# Minibinder substitutions against 8-oxo-dGTP diphosphatase

The target was 8-oxo-dGTP diphosphatase from Propionibacterium freudenreichii.

Target sequence: MGSVLYPKLQVLDVVAAVIVDGDHYLACRRDAGLDAGGKWEFPGGKVKPGETAQQALRREIREELGVDVEVHDMLTSSQTTKSDRIIDIRFYLATAAERPTHSDAHDKLTWLTADELPALDWATPDLAAVGQLNSKYALELSAPMLN

Starting binder: NSSSSSSSDYVEIPEERVNDLLDTLEKLDISEEAQEIVKEIKRLLKKGISSKEEAIIHVQVLVEARDELLLNYPNYKKVIFQIQQMIRAILQGN

Predicted starting complex, target first:
């Protein structure tokens, strides 16, 4: 009848948008000349002090891709350690008012179905979102909507 | 400032919530390899937490368990969600 106390950890709070259009998802390849260049990711960035996750995503996607998004439910999260901090990446489903065609941070954009996503060379943290979208792990969205 | 900072340095997780997760994990019909991950969660939670390094290890093992279940046992949606919520509580206590 008590509590378990966890010391507050240093957490780098990151959000990423899984932008969907029908059954296709936007994948972005990091500029080849940057750290982790050539790896694919879902676009996003750090949450600033005072921002909600949704605010951060709208800001980051506007800045990187030049489009407005509507942020929906959180799809999943991924955690990794770097030094003495945890990088917590929360992946949100999102829809864009229009398909982005370029990015300041990415040298390639492509739209793929969930089954096609695993063929890309993903950054390790983003594999959690790819796995969640793959048909083996797909949400049971069709179950309540079958009728 | 005075004594007010002590509660702000920790995230409090009710022991009942921890015990509910452990009970659920014990009932899973999963491989011997996956059972080893569950066993490690039990060991860590019973040992207690005395440092930030230990708390990071707790999170890492919870993430490993969530990922194992999501990848190989996706039909255990409730316990996967419980683990996700535990991780979120530990990380987002502010």
């Amino acid at each position: 009848m008590g509590s378990v106390l966890y010391p507050k950890l240093q957490v780098l709070d990151v959000v990423a948008a899984v932008i969907v259009d029908g059954d296709h998802y936007l994948a972005c390849r990091r500029d080849a000349g940057l750290d982790a260049g050539g790896k694919w990711e879902f676009p996003g960035g750090k949450v600033k002090p005072g921002e909600t996750a949704q605010q951060a995503l709208r800001r980051e996607i506007r800045e990187e891709l030049g489009v407005d998004v509507e942020v929906h439910d959180m799809l999943t999260s991924s955690q990794t350690t770097k030094s003495d901090r945890i990088i917590d990446i929360r992946f949100y489903l999102a829809t864009a008012a229009e398909r982005p065609t370029h990015s300041d941070a990415h040298d390639k954009l492509t739209w793929l179905t969930a089954d096609e996503l695993p063929a890309l060379d993903w950054a390790t943290p983003d594999l959690a979102a790819v796995g969640q979208l793959n048909s083996k792990y797909a949400l049971e969205l069709s179950a309540p909507m079958l009728n | 400032n005075s004594s007010s900072s002590s509660s702000s340095d920790y995230v409090e997780i009710p022991e009942e919530r921890v015990n509910d997760l452990l009970d659920t994990l014990e009932k899973l019909d999963i491989s011997e390899e996956a059972q080893e991950i569950v066993k490690e969660i039990k060991r860590l939670l019973k040992k207690g937490i005395s440092s930030k390094e230990e708390a990071i290890i707790h999170v890492q093992v919870l993430v490993e368990a969530r990922d194992e279940l999501l990848l190989n046992y996706p039909n255990y949606k409730k316990v996967i969600f419980q683990i996700q919520q535990m991780i979120r509580a530990i990380l987002q206590g502010n």

All structures and binding changes here were predicted computationally rather than measured.

## Helix 3 and the N-terminal region

The first candidate was E15T+A55L+Q60H+R66H. Binder E15, in helix 1, made a backbone hydrogen bond to target G2. In helix 3, A55 touched target P7 and L9, Q60 hydrogen-bonded to target T81, and R66 to target S77 and Q79. Predicted affinity went sharply down. No reliable complex emerged, so lost hydrogen bonds are only a possible cause.

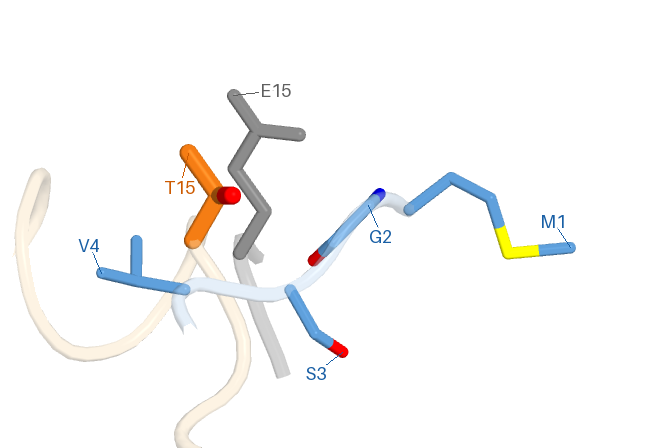
E15T near target G2 and S3, with the old side chain gray, the new one orange and target residues blue. These views use one predicted model apiece and draw its polar contacts as dashes; the discussion ignores those that don't recur across predictions.

Next came S51Y+L70V+P74I+Q92F. Loop residue S51 grazed target P7, and L70 in helix 3 touched target Q132; P74 (loop) and Q92 (helix 4) had no lasting contacts. Modelled affinity was far lower than for the current lead, still the starting binder. Placement was too uncertain to explain why.

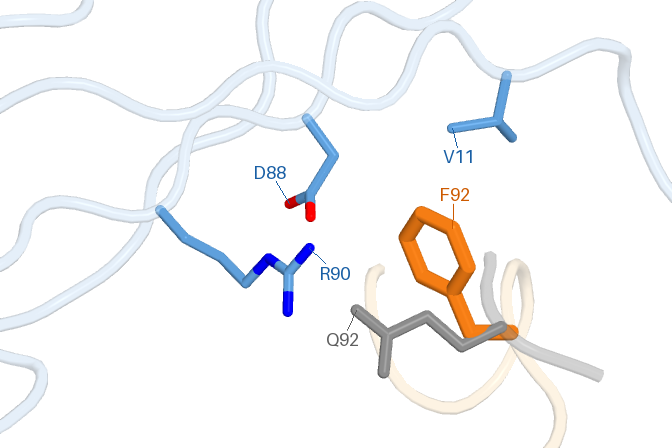
Q92F with target V11, D88 and R90.

Then there was V18T, at a helix 1 valine resting against target V4. It left predicted binding about unchanged. Threonine only brushed that residue, suggesting the contact contributed little.

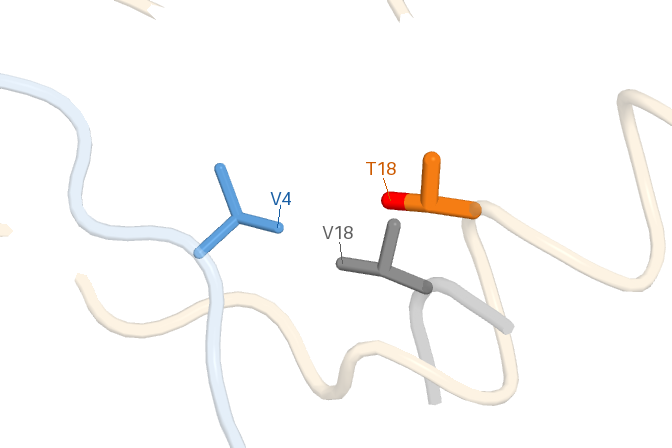
V18T beside target V4.

E15Q removed a charge next to target G2 and S3. Predicted affinity stayed flat. Glutamine lost the S3 contact but kept the backbone bond to G2, which should need no particular side-chain charge.

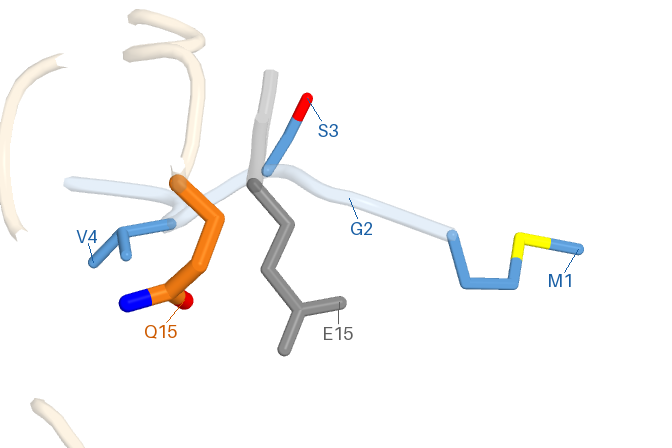
E15Q near target G2 and S3.

## The paired strand and neighbouring helices

In D9W+Y10I+I13F+H58L, loop residue D9 and strand residue I13 had paired with the backbone of target K8 and V4. Strand residue Y10 had covered target L5, Y6 and P7, and H58 in helix 3 had hydrogen-bonded to that Y6. Computed affinity was lower. The binder shifted: both backbone pairings survived, but I10 reached only target L5, and L58 lost hold of the target. Weaker coverage around target Y6 was a plausible cause, though no substitution was isolated.

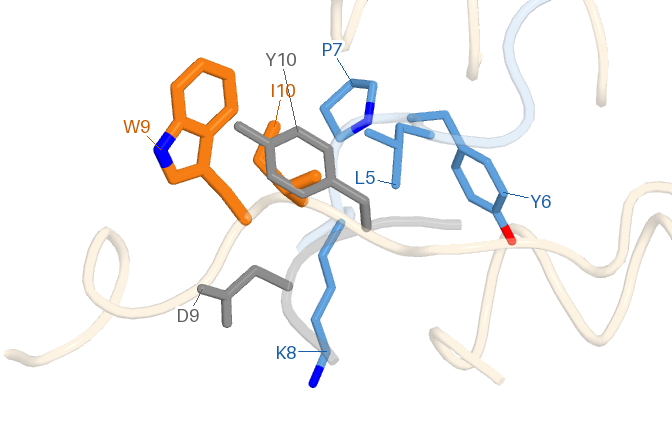
Y10I and D9W along target L5, Y6, P7 and K8.

Consider K77R+I87D in helix 4, where the old residues touched target E140 and Q79, respectively. The pair made little difference to predicted binding. R77 skimmed target Y137 and A138, and D87 hardly reached Q79, so neither original contact seemed essential.

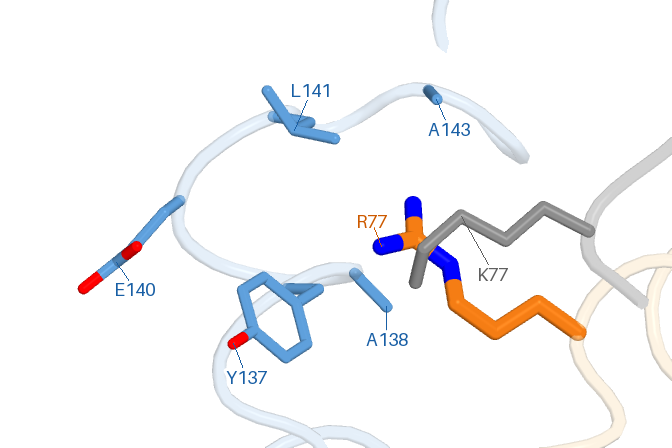
K77R near target Y137, A138 and E140.

R66T replaced the helix 3 arginine that hydrogen-bonded to target Q79 and the backbone of target S77. Predicted affinity fell steeply, and the binder could not be placed reliably. Threonine was probably too short to reach that target strand. Losing arginine might also explain the first candidate.

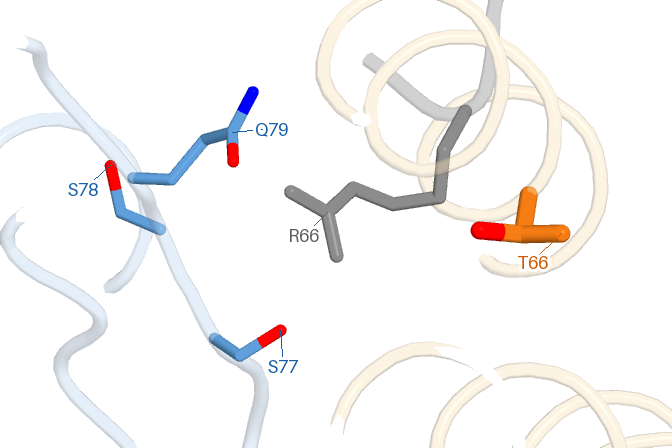
R66T opposite target S77, S78 and Q79.

V11T altered a binder strand residue that paired with target Y6 and leaned on target K8. Modelled affinity was similar to the current lead's. The K8 contact disappeared while the backbone bond held, suggesting that pairing mattered more here than the side chain.

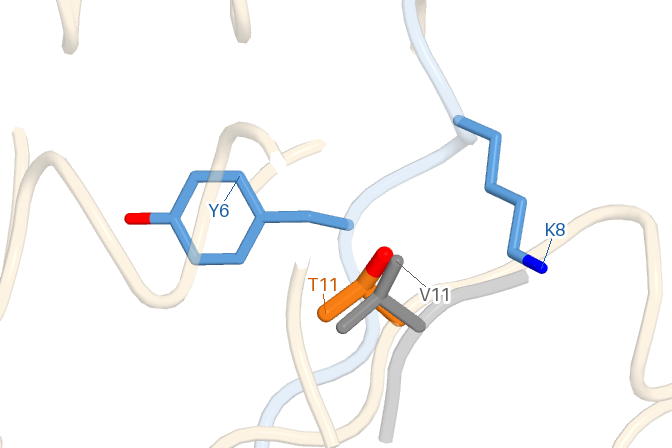
V11T beside target Y6 and K8.

## The surface around target Y6 and I86

Next up was L45F+V59I. L45 in helix 2 had scarcely reached target Y6, while V59 in helix 3 sat against target I86. The pair helped predicted binding and became the current lead. F45 now pressed against Y6, and I59 kept its I86 contact. The larger hydrophobic side chains may have filled spare space, though their contributions could not be separated.

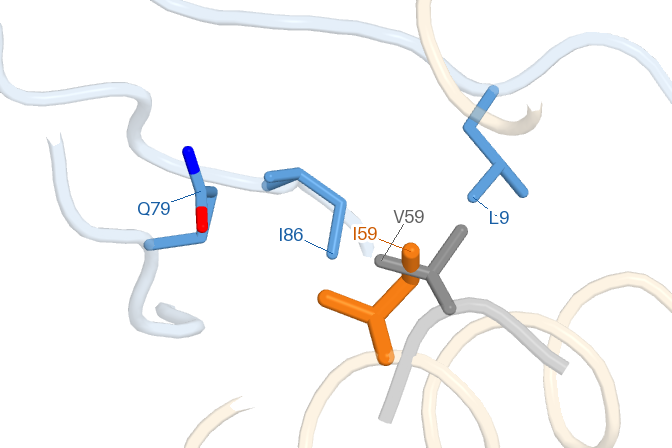
V59I among target L9, Q79 and I86.

In I56M+I90F, helix 3's I56 had nestled among target L9, T81, D84 and I86, and helix 4's I90 had touched target Y6. Predicted affinity dropped heavily. M56 gained target R85 but lost L9 and I86. F90 still touched target Y6, but binder H58 and Q60 lost their hydrogen bonds. Flexible methionine or bulky phenylalanine may have upset a snug fit.

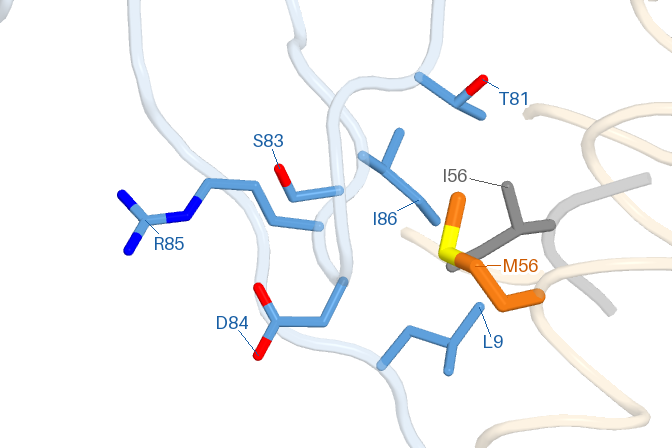
I56M with target L9, T81, D84, R85 and I86.

H58W+Q84N changed the histidine bonded to target Y6 and a helix 4 glutamine without a regular partner. Computed affinity was much lower. W58 touched Y6 without the hydrogen bond, binder F45 lost its contact there, and N84 stayed unengaged. Together with the earlier H58L candidate, this suggested that a compact polar ring suited position 58, although neither substitution was tested alone.

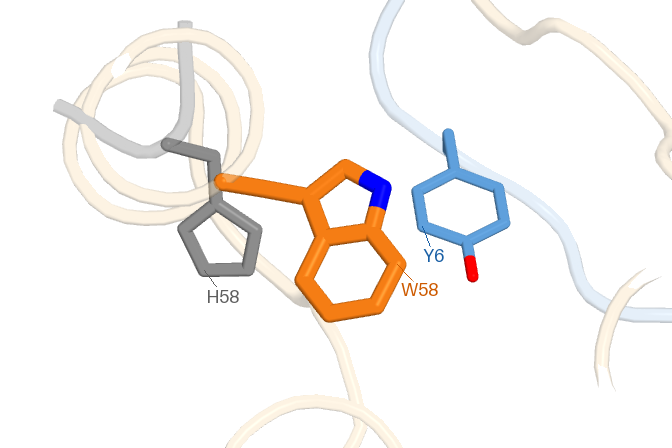
H58W beside target Y6.

## The helix 3–4 region and the strand edge

Take L71Y, at a helix 3 leucine with no persistent target contact. It improved predicted binding and was carried forward in the current lead. Tyrosine reached target Y137, so its longer aromatic side chain probably extended the interface onto surface that leucine had missed.

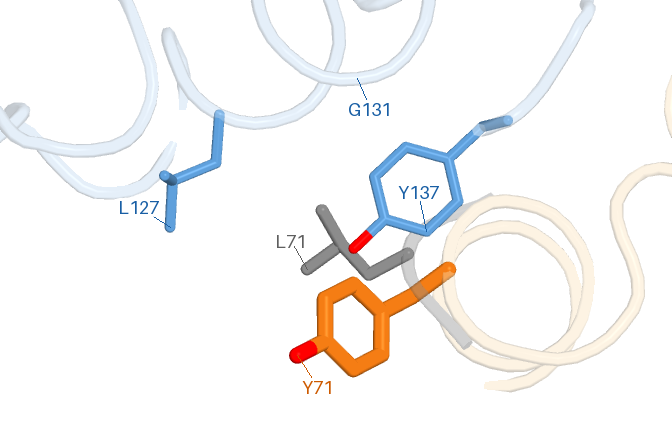
L71Y with target L127, G131 and Y137.

S51Y+I56M+I59G+R88L followed. S51 had grazed target P7, and both isoleucines had touched target I86. Binder R88, in helix 4, had hydrogen-bonded to target S77 and formed a salt bridge with target D88, despite lying against the like-charged target R90. Predicted affinity plunged, leaving no trustworthy complex. Glycine removes packing and tends to destabilize helices, while leucine cannot form a salt bridge, but any of the four could have contributed.

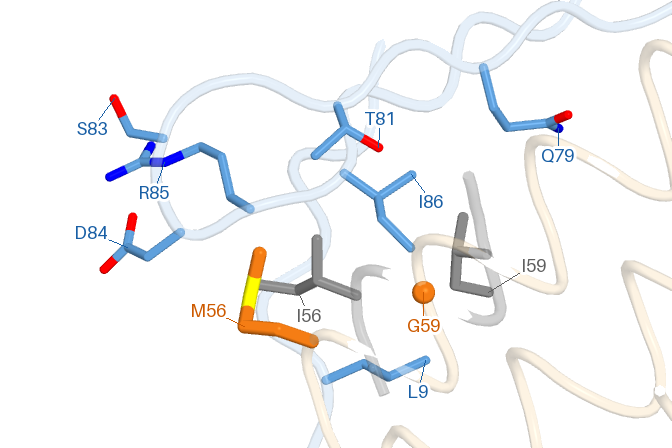
I56M and I59G near target L9, T81 and I86.

In I13V+S51T+N75K+K77S, I13 had paired with target V4 and touched target Y6, and S51 had brushed target P7. Loop residue N75 lacked a stable partner, and K77 by now only skirted target A138 through E140. Modelled affinity was higher, making this the current lead. V13 and T51 preserved the old contacts, while binder K75 and S77 both met target Y137. Binder R66 gained a hydrogen bond to target S78, R88 moved clear of target R90, and F45 lost target Y6. Extra contact around Y137 or reduced charge repulsion could explain the combined gain.

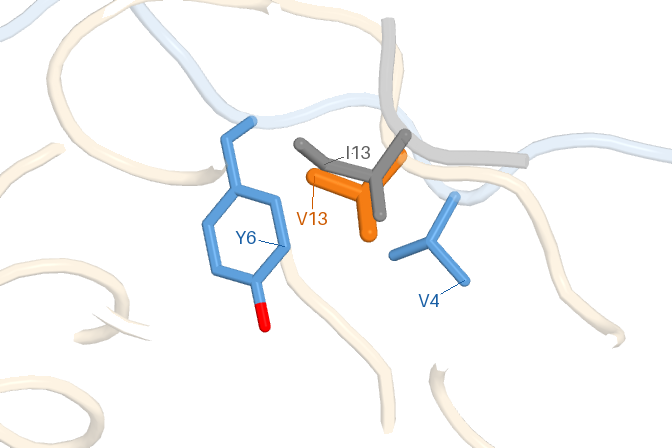
I13V beside target V4 and Y6.

That brought up Y10W+K52P+P74K+R88K. Y10 had covered target L5 through P7, K52 in helix 3 touched target L9, P74 now rested on target Y137, and R88 bonded to target S77 and D88. The combination badly hurt predicted binding. The binder shifted, with W10 retaining its contacts and P52 meeting target P7 instead. K74 lost Y137, and K88 lost both the hydrogen bond and the salt bridge. Those losses were plausible causes, hinting that positive charge alone could not replace arginine's geometry.

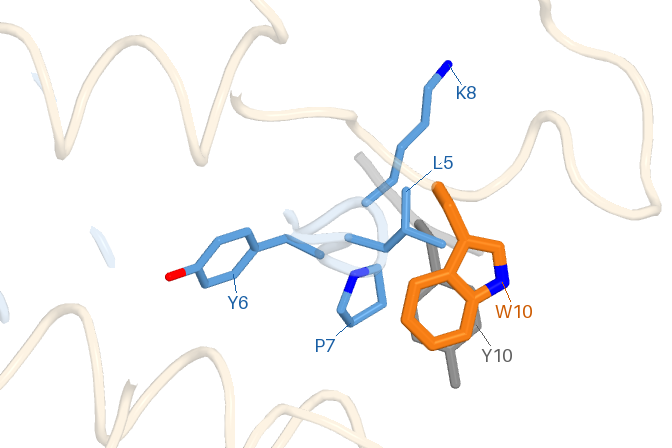
Y10W along target L5, Y6, P7 and K8.

## The whole interface

The best design carried I13V+L45F+S51T+V59I+L71Y+N75K+K77S. It was predicted to bind far better than the start, with a confidently modelled interface.

Final binder: NSSSSSSSDYVEVPEERVNDLLDTLEKLDISEEAQEIVKEIKRLFKKGISTKEEAIIHIQVLVEARDELLYNYPKYSKVIFQIQQMIRAILQGN

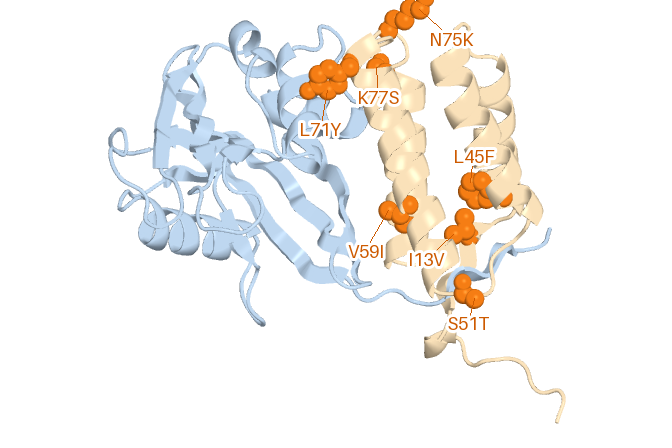
The final complex, with the target pale blue, the binder pale orange and side chains that differ from the start as orange spheres.

The predictions favored a binder whose backbone at positions 9, 11, 13 and 15 paired with the target's N-terminal stretch. Modest side-chain changes were tolerated at binder positions 11, 15 and 18. Around target Y6, the better designs kept an aromatic Y10, a hydrogen-bonding H58 and an aliphatic I90. Against target I86, they used branched hydrophobic residues at 56 and 59.

They also favored long polar side chains: binder R66 reaching target S77 and S78, binder Q60 reaching target T81, and binder R88 pairing with target D88. Of these, only R66 was tested alone. Near the target's C-terminus, tyrosine was preferred at 71, where it ultimately hydrogen-bonded to the backbone of target L127 and G131, while binder P74, K75 and S77 gathered around target Y137.

The predictions argued most directly against shortening R66. On weaker evidence from combined substitutions, they also disfavored replacing binder H58 or R88, or introducing proline at 52, methionine at 56, glycine at 59 or phenylalanine at 90.